# Side chains at the interface of a minibinder and a Treponema protein

The target is a putative transcriptional regulator from Treponema, or possibly one domain of it.

Target sequence: MTGEEVRQTLAKNIKKLRAQKGFSQAQLAEEADISLPFMSSIEQSSKWPYPDTLAQIATALEVDVSDLFSTGENDAKHHQQTIEIIKALVENQKKALDDFGEKYLK

Starting minibinder, 69 residues: SPRRRRELRLIRESYRLIRLIARAMREQGFPEEAVAEVVTILRNLVILAGAEAYPDILRFYRRVKRHAQ

Modelled complex:
């Protein structure tokens, strides 16, 4: 799954979850304590938010971070796709931590 | 639920461990840039994996502690 496809999935889910909460884009930005231009960029798939921003958005929407990467339908295929997205993001962070440890720790 | 309460405790403990890691690294002379990099990675793990990040964070804390010895 490409980085573009991940950004598109995130943007799609944020729009859906925001609409379900009855939030305008501006209201979600306010609730998540981020700027409206940045919120707009995330919803247009043109910016990738750092995990802290993901947590702020998830909290504002009252969902888990994993819900931001749901691929829509509640079936085994889409559930597995969501799991694979989160797993890939976790593995990237673990690799960065391992690289630090190899370079600077015993 | 008991399961959810346990998950929240582990998340809380993970953030406590991140603070301990940062302190230990500073005491060992790591520059603030390196401390910030590690803290950012560890926070990202908690955000992405929740309570499941705890074992990885604890393992890294132990590695930092061993480095001082």

The site combines the target's W48 to A55 segment and nearby V65 with its C-terminal helix and tail, including Q93, L97, F100 and L105. The binder meets it mainly through helices 2 and 3. All structures and outcomes here are computed, reflecting predicted interface quality without experimental support.

## L45Y

L45, on binder helix 2, rests against target Q93. What happens with a tyrosine there?

The mutant is far less likely to bind, by the model, and cannot be placed reliably on the target. The ring may be too bulky for this spot.

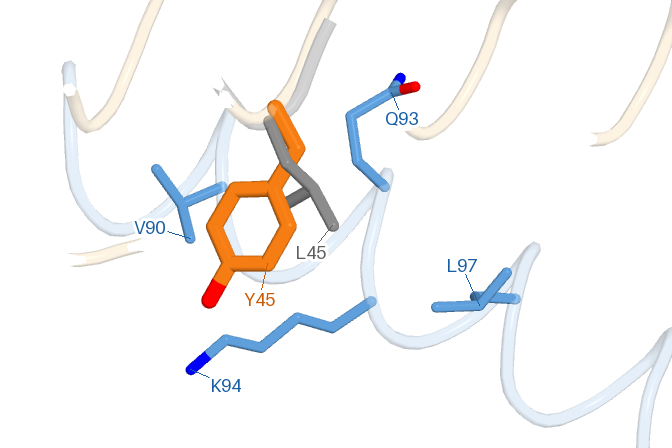
L45Y laid onto the parent's pose near target V90, Q93, K94 and L97, with the old side chain gray, the new one orange and target residues blue. Each close-up shows one of several predicted models, with close polar atoms joined by dashes; the discussion ignores those that don't recur across predictions.

## D56N

On binder helix 3, D56 forms a salt bridge with target K94. Does a neutral asparagine make a difference?

Predicted affinity is about the same. N56 only grazes K94, which suggests that the bridge contributes little. The parent sequence keeps aspartate.

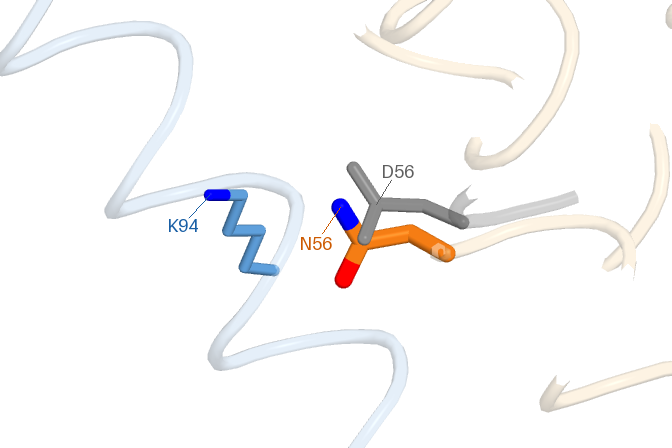
D56N beside target K94.

## E37I

E37, on binder helix 2, just brushes target F100. How does hydrophobic isoleucine fare in its place?

The substitution is predicted to impair binding severely. I37 makes no lasting target contact, and binder A34 loses its contact with F100. The helix may sit differently, though these contacts hardly explain so large a drop.

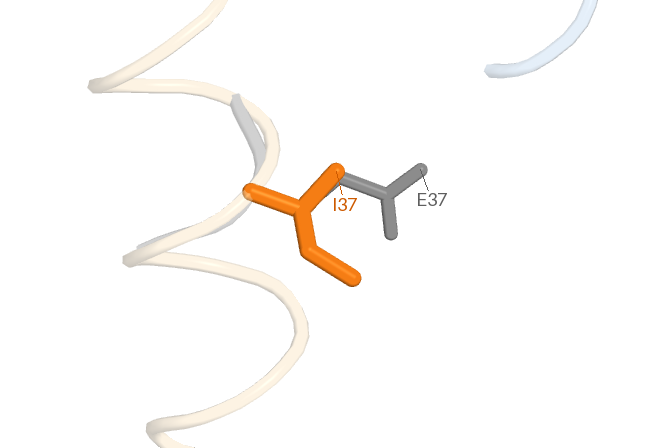
E37I with the old binder laid onto the new pose and no target residue close enough to draw.

## V38Y

Binder V38, also on helix 2, lies against target F100. What comes of offering that aromatic ring a tyrosine?

Predicted affinity decreases sharply, and no dependable binding arrangement emerges. Binder M25, F30 and A34 already gather around F100, so there is probably too little room for another ring.

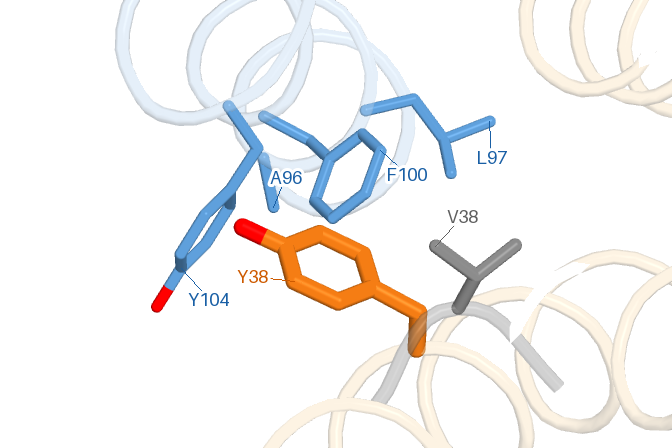
V38Y with target A96, L97, F100 and Y104.

## A51G

A51, on binder helix 3, has no consistent contact with the target. Does trimming it to glycine matter?

By the model, the mutant is about as likely to bind as the parent sequence. G51 also makes no steady contact. Glycine tends to loosen helices, but no such cost is evident here, and the substitution is not carried forward.

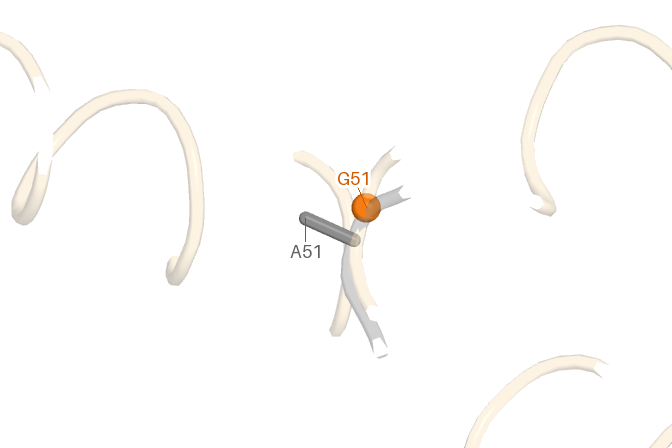
A51G, with no target residue near enough to be shown.

## L45K

Binder L45 leans on target Q93, a polar residue. What if the leucine becomes lysine?

A large decrease in predicted affinity follows, with no trustworthy pose. Lysine may bring a charge into a sheltered spot. Together with the tyrosine result, this suggests a position that needs a nonpolar side chain of moderate size.

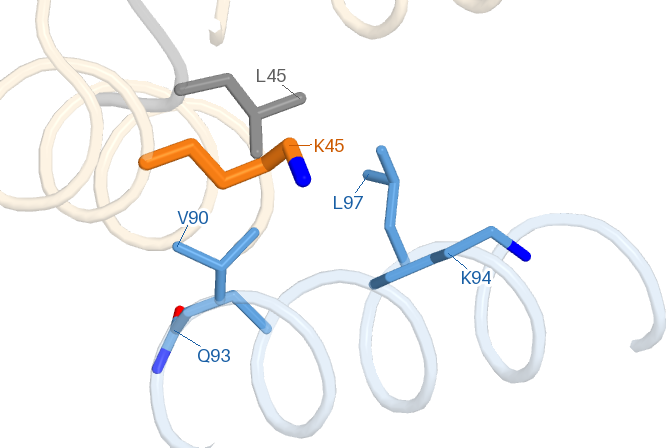
L45K among target V90, Q93, K94 and L97.

## I47Y

I47, on binder helix 2, touches target P51, D52, A55 and V65. How does this patch respond to tyrosine?

The mutant is less likely to bind, by the model. Y47 keeps P51 and V65 and reaches L54, but gives up D52 and A55, while binder R63 loses contact with target L105. The large ring probably fits poorly and shifts the binder.

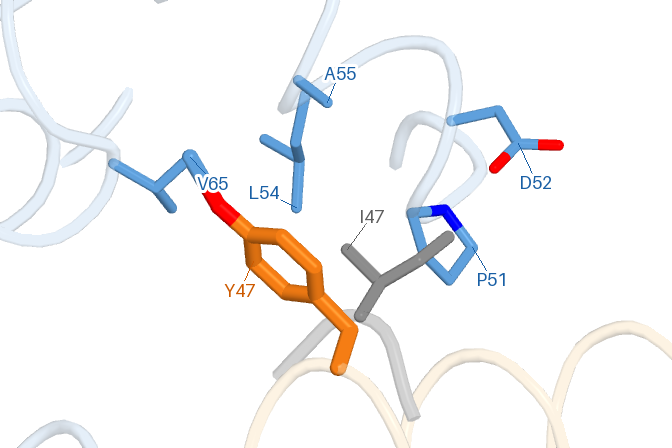
I47Y with target P51, D52, L54, A55 and V65.

## N44Y

N44, on binder helix 2, contacts target P51 and Q93 and hydrogen-bonds to the latter. What does tyrosine do here?

It is predicted to improve binding, and N44Y enters the parent sequence. Y44 lies against target W48, Y50, P51 and Q93, hydrogen-bonding to W48 and the backbone of P49. Elsewhere, binder D56 gains packing against target K94, and binder L48 loses target V90. Reaching the W48 to Y50 loop seems to outweigh the lost hydrogen bond to Q93.

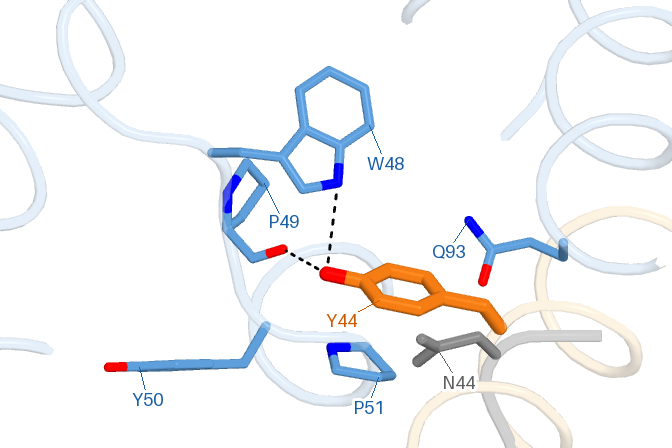
N44Y with target W48, P49, Y50, P51 and Q93.

## F60M

F60, on binder helix 3, sits against target L97 and L105. What changes when flexible methionine replaces the ring?

Predicted affinity holds roughly level, and F60 stays. M60 touches the same leucines, so hydrophobic bulk may matter more than aromaticity. Binder F30 loses its packing with target F100, as does binder D56 with target K94, and binder H67 moves its hydrogen bond along the target backbone from K106 to Y104.

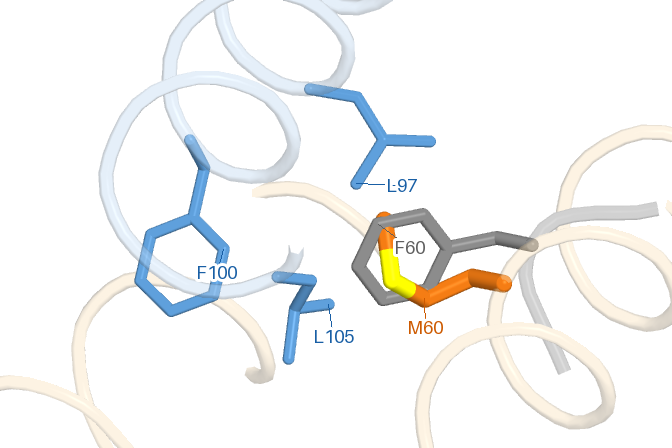
F60M near target L97, F100 and L105.

## Y44F

Binder Y44 touches target W48, Y50, P51 and Q93, with hydrogen bonds to W48 and the P49 backbone. What happens with phenylalanine, which lacks only the hydroxyl?

Predicted affinity decreases. F44 keeps the ring contacts but cannot make the hydrogen bonds, pointing to a contribution from the hydroxyl. Other contacts shift too: binder L48 regains target V90, binder D56 loses its packing with target K94, and binder Q69 loses a backbone hydrogen bond to target K106.

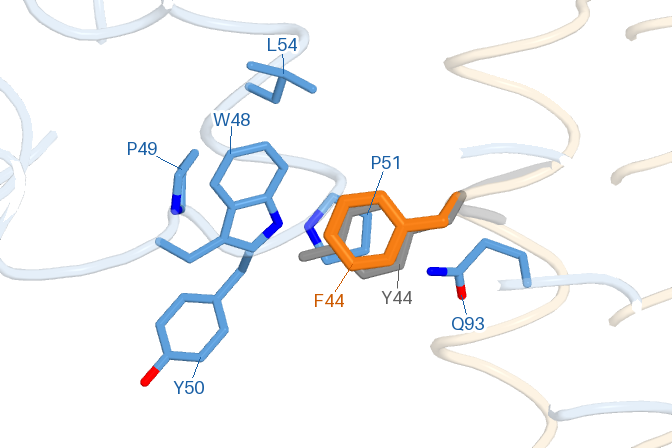
Y44F with target W48, P49, Y50, P51, L54 and Q93.

## H67N

Near the end of binder helix 3, H67 touches target L105 and K106 and hydrogen-bonds to the K106 backbone. How does asparagine compare?

Predicted binding is essentially unchanged, so histidine remains. N67 preserves the L105 contact and the hydrogen bond, although binder Q69 loses its own bond to K106. The imidazole ring appears dispensable.

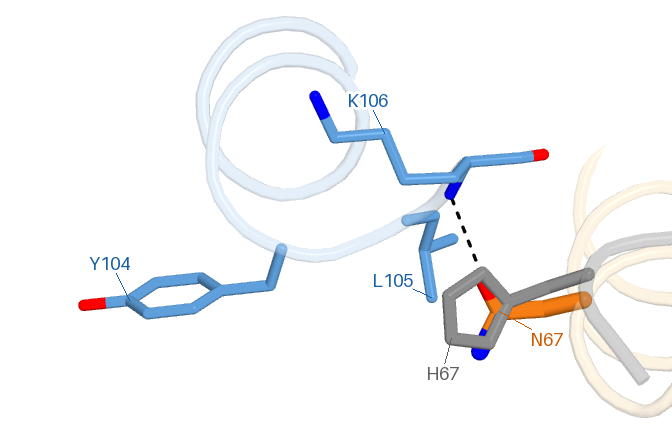
H67N beside target Y104, L105 and K106.

## R43D

R43, on binder helix 2, rests on target P51 and forms a salt bridge with target D52. What follows from reversing its charge with aspartate?

The substitution is predicted to impair binding. D43 still touches P51 but puts a negative charge close to D52, and trading attraction for repulsion is the likely cause. Binder L48 and F60 gain contacts with target V90 and F100, respectively, while binder Q69 loses its bond to target K106.

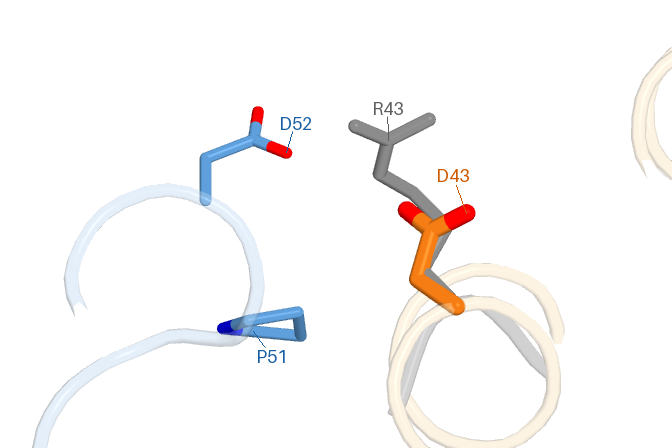
R43D beside target P51 and D52.

## I41F

I41, on binder helix 2, lies across target Q93, A96 and L97. What is the effect of a larger phenylalanine?

The mutant is about equally likely to bind, by the model, and is not kept. F41 holds A96 and L97 but loses Q93. Binder L48 regains target V90, while binder Y44 loses target Y50 and binder Q69 its bond to target K106. The interface seems to absorb the ring through small adjustments.

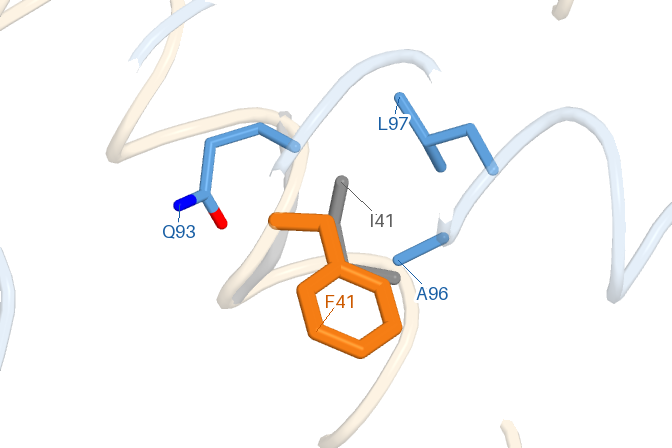
I41F against target Q93, A96 and L97.

## I47V

In the parent sequence, binder I47 now contacts target P51, A55 and V65. What happens with valine, one carbon smaller?

Predicted affinity increases, and the parent sequence becomes N44Y+I47V. V47 keeps those partners and adds target L54, and binder L48 recovers target V90. Neither gain explains the result alone, since Y47 also reaches L54 and the V90 contact also returns in less favored mutants. A compact side chain may simply let helix 2 settle more comfortably.

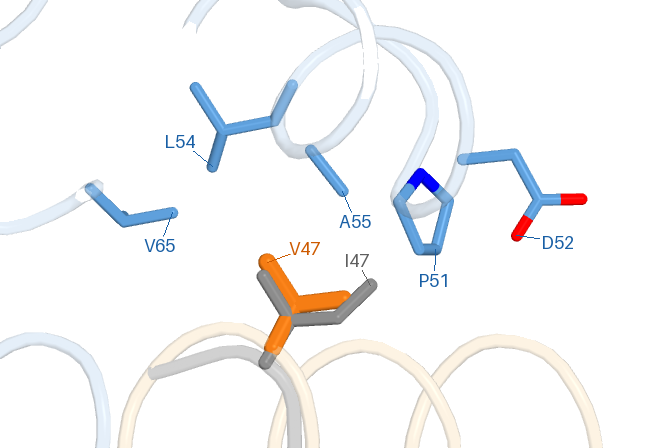
I47V with target P51, D52, L54, A55 and V65.

## Y44S

Binder Y44 spans target W48, Y50, P51 and Q93 and hydrogen-bonds to W48 and the P49 backbone. What about serine, which has a hydroxyl but no ring?

By the model, this mutant is less likely to bind. S44 touches only P51 and Q93, apparently too short to reach the loop. Read alongside phenylalanine, this suggests that tyrosine's advantage comes from a ring that both packs and holds the hydroxyl in position.

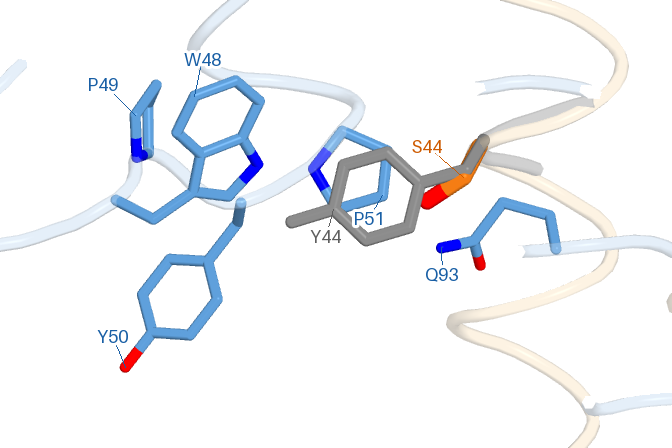
Y44S with target W48, P49, Y50, P51 and Q93.

## H67R

Binder H67 still meets target L105 and K106, with a hydrogen bond to the K106 backbone. Does a long, positive arginine alter the picture?

Predicted affinity scarcely moves, and the parent sequence stands. R67 keeps L105 and bonds to the backbone of target Y104 instead, so the exact partner seems unimportant.

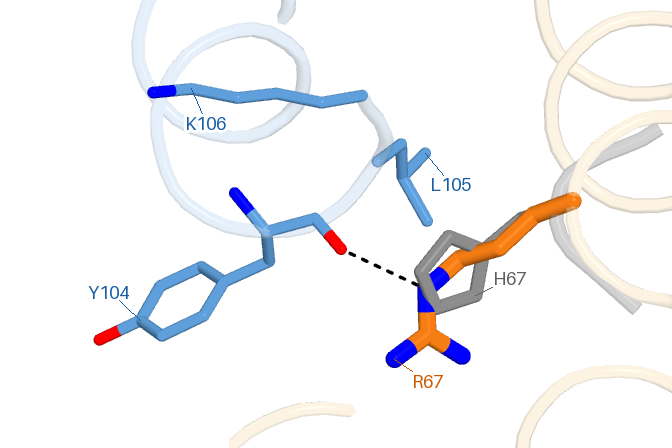
H67R near target Y104, L105 and K106.

## H67D

And what if binder H67, with those same contacts to target L105 and K106, becomes a short, negative aspartate?

Predicted binding again stays about the same, and histidine is retained. D67 touches L105 without a hydrogen bond to the target. With neutral, positive and negative replacements all tolerated, neither charge nor that bond appears decisive.

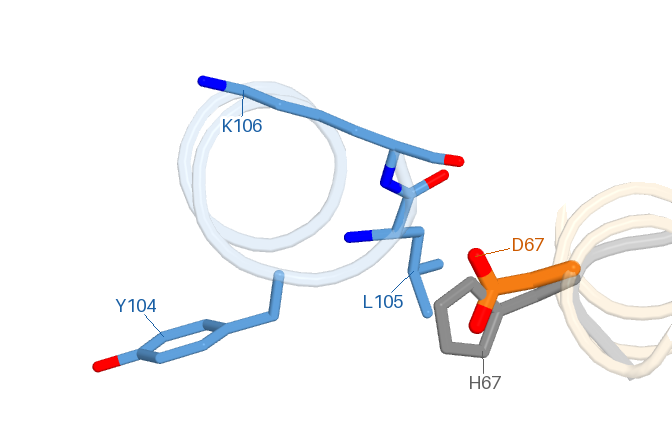
H67D near target Y104, L105 and K106.

## I41R

Binder I41 contacts polar Q93 and nonpolar A96 and L97 on the target. How does arginine fare on this mixed surface?

The substitution is predicted to leave binding much as it is, and is not adopted. R41 hydrogen-bonds to Q93 while staying against A96 and L97. Its hydrocarbon stem probably supplies the packing that isoleucine and phenylalanine also provide.

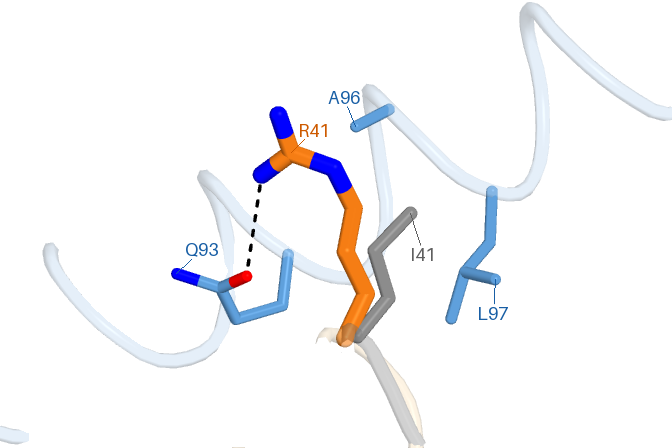
I41R against target Q93, A96 and L97.

## The final design and what the target wants

The best design is N44Y+I47V. It has a confidently predicted interface and, by the model, is far more likely to bind than the starting design.

Final sequence: SPRRRRELRLIRESYRLIRLIARAMREQGFPEEAVAEVVTILRYLVVLAGAEAYPDILRFYRRVKRHAQ

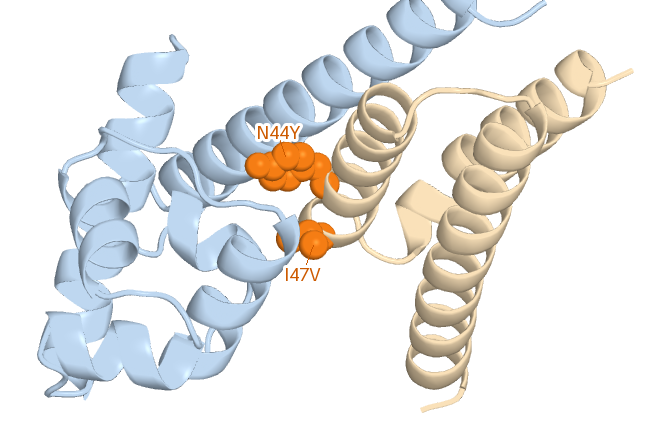
The whole final complex, with the target pale blue, the binder pale orange and the side chains of N44Y+I47V as orange spheres.

The predictions favor a binder whose helix 2 bridges both parts of the site. At position 44 they prefer tyrosine, whose ring and hydroxyl engage the target's W48 to Y50 loop, over asparagine, phenylalanine or serine. At 47 they prefer small, branched valine against target P51, L54, A55 and V65, and at 43 an arginine facing target D52.

Along the target's C-terminal helix, they favor keeping modest nonpolar side chains: binder V38 against F100, and binder L45 against V90 and Q93. Binder positions 41 and 60 accept the alternatives tried, all of which preserve contact with target L97. Position 67 tolerates varied polar residues, and position 56 can do without its charge.

The changes to avoid, by the model, are tyrosine at binder positions 38, 45 or 47, lysine at 45, aspartate at 43 and isoleucine at 37. That last case shows that a residue with hardly any target contact is not necessarily free to change.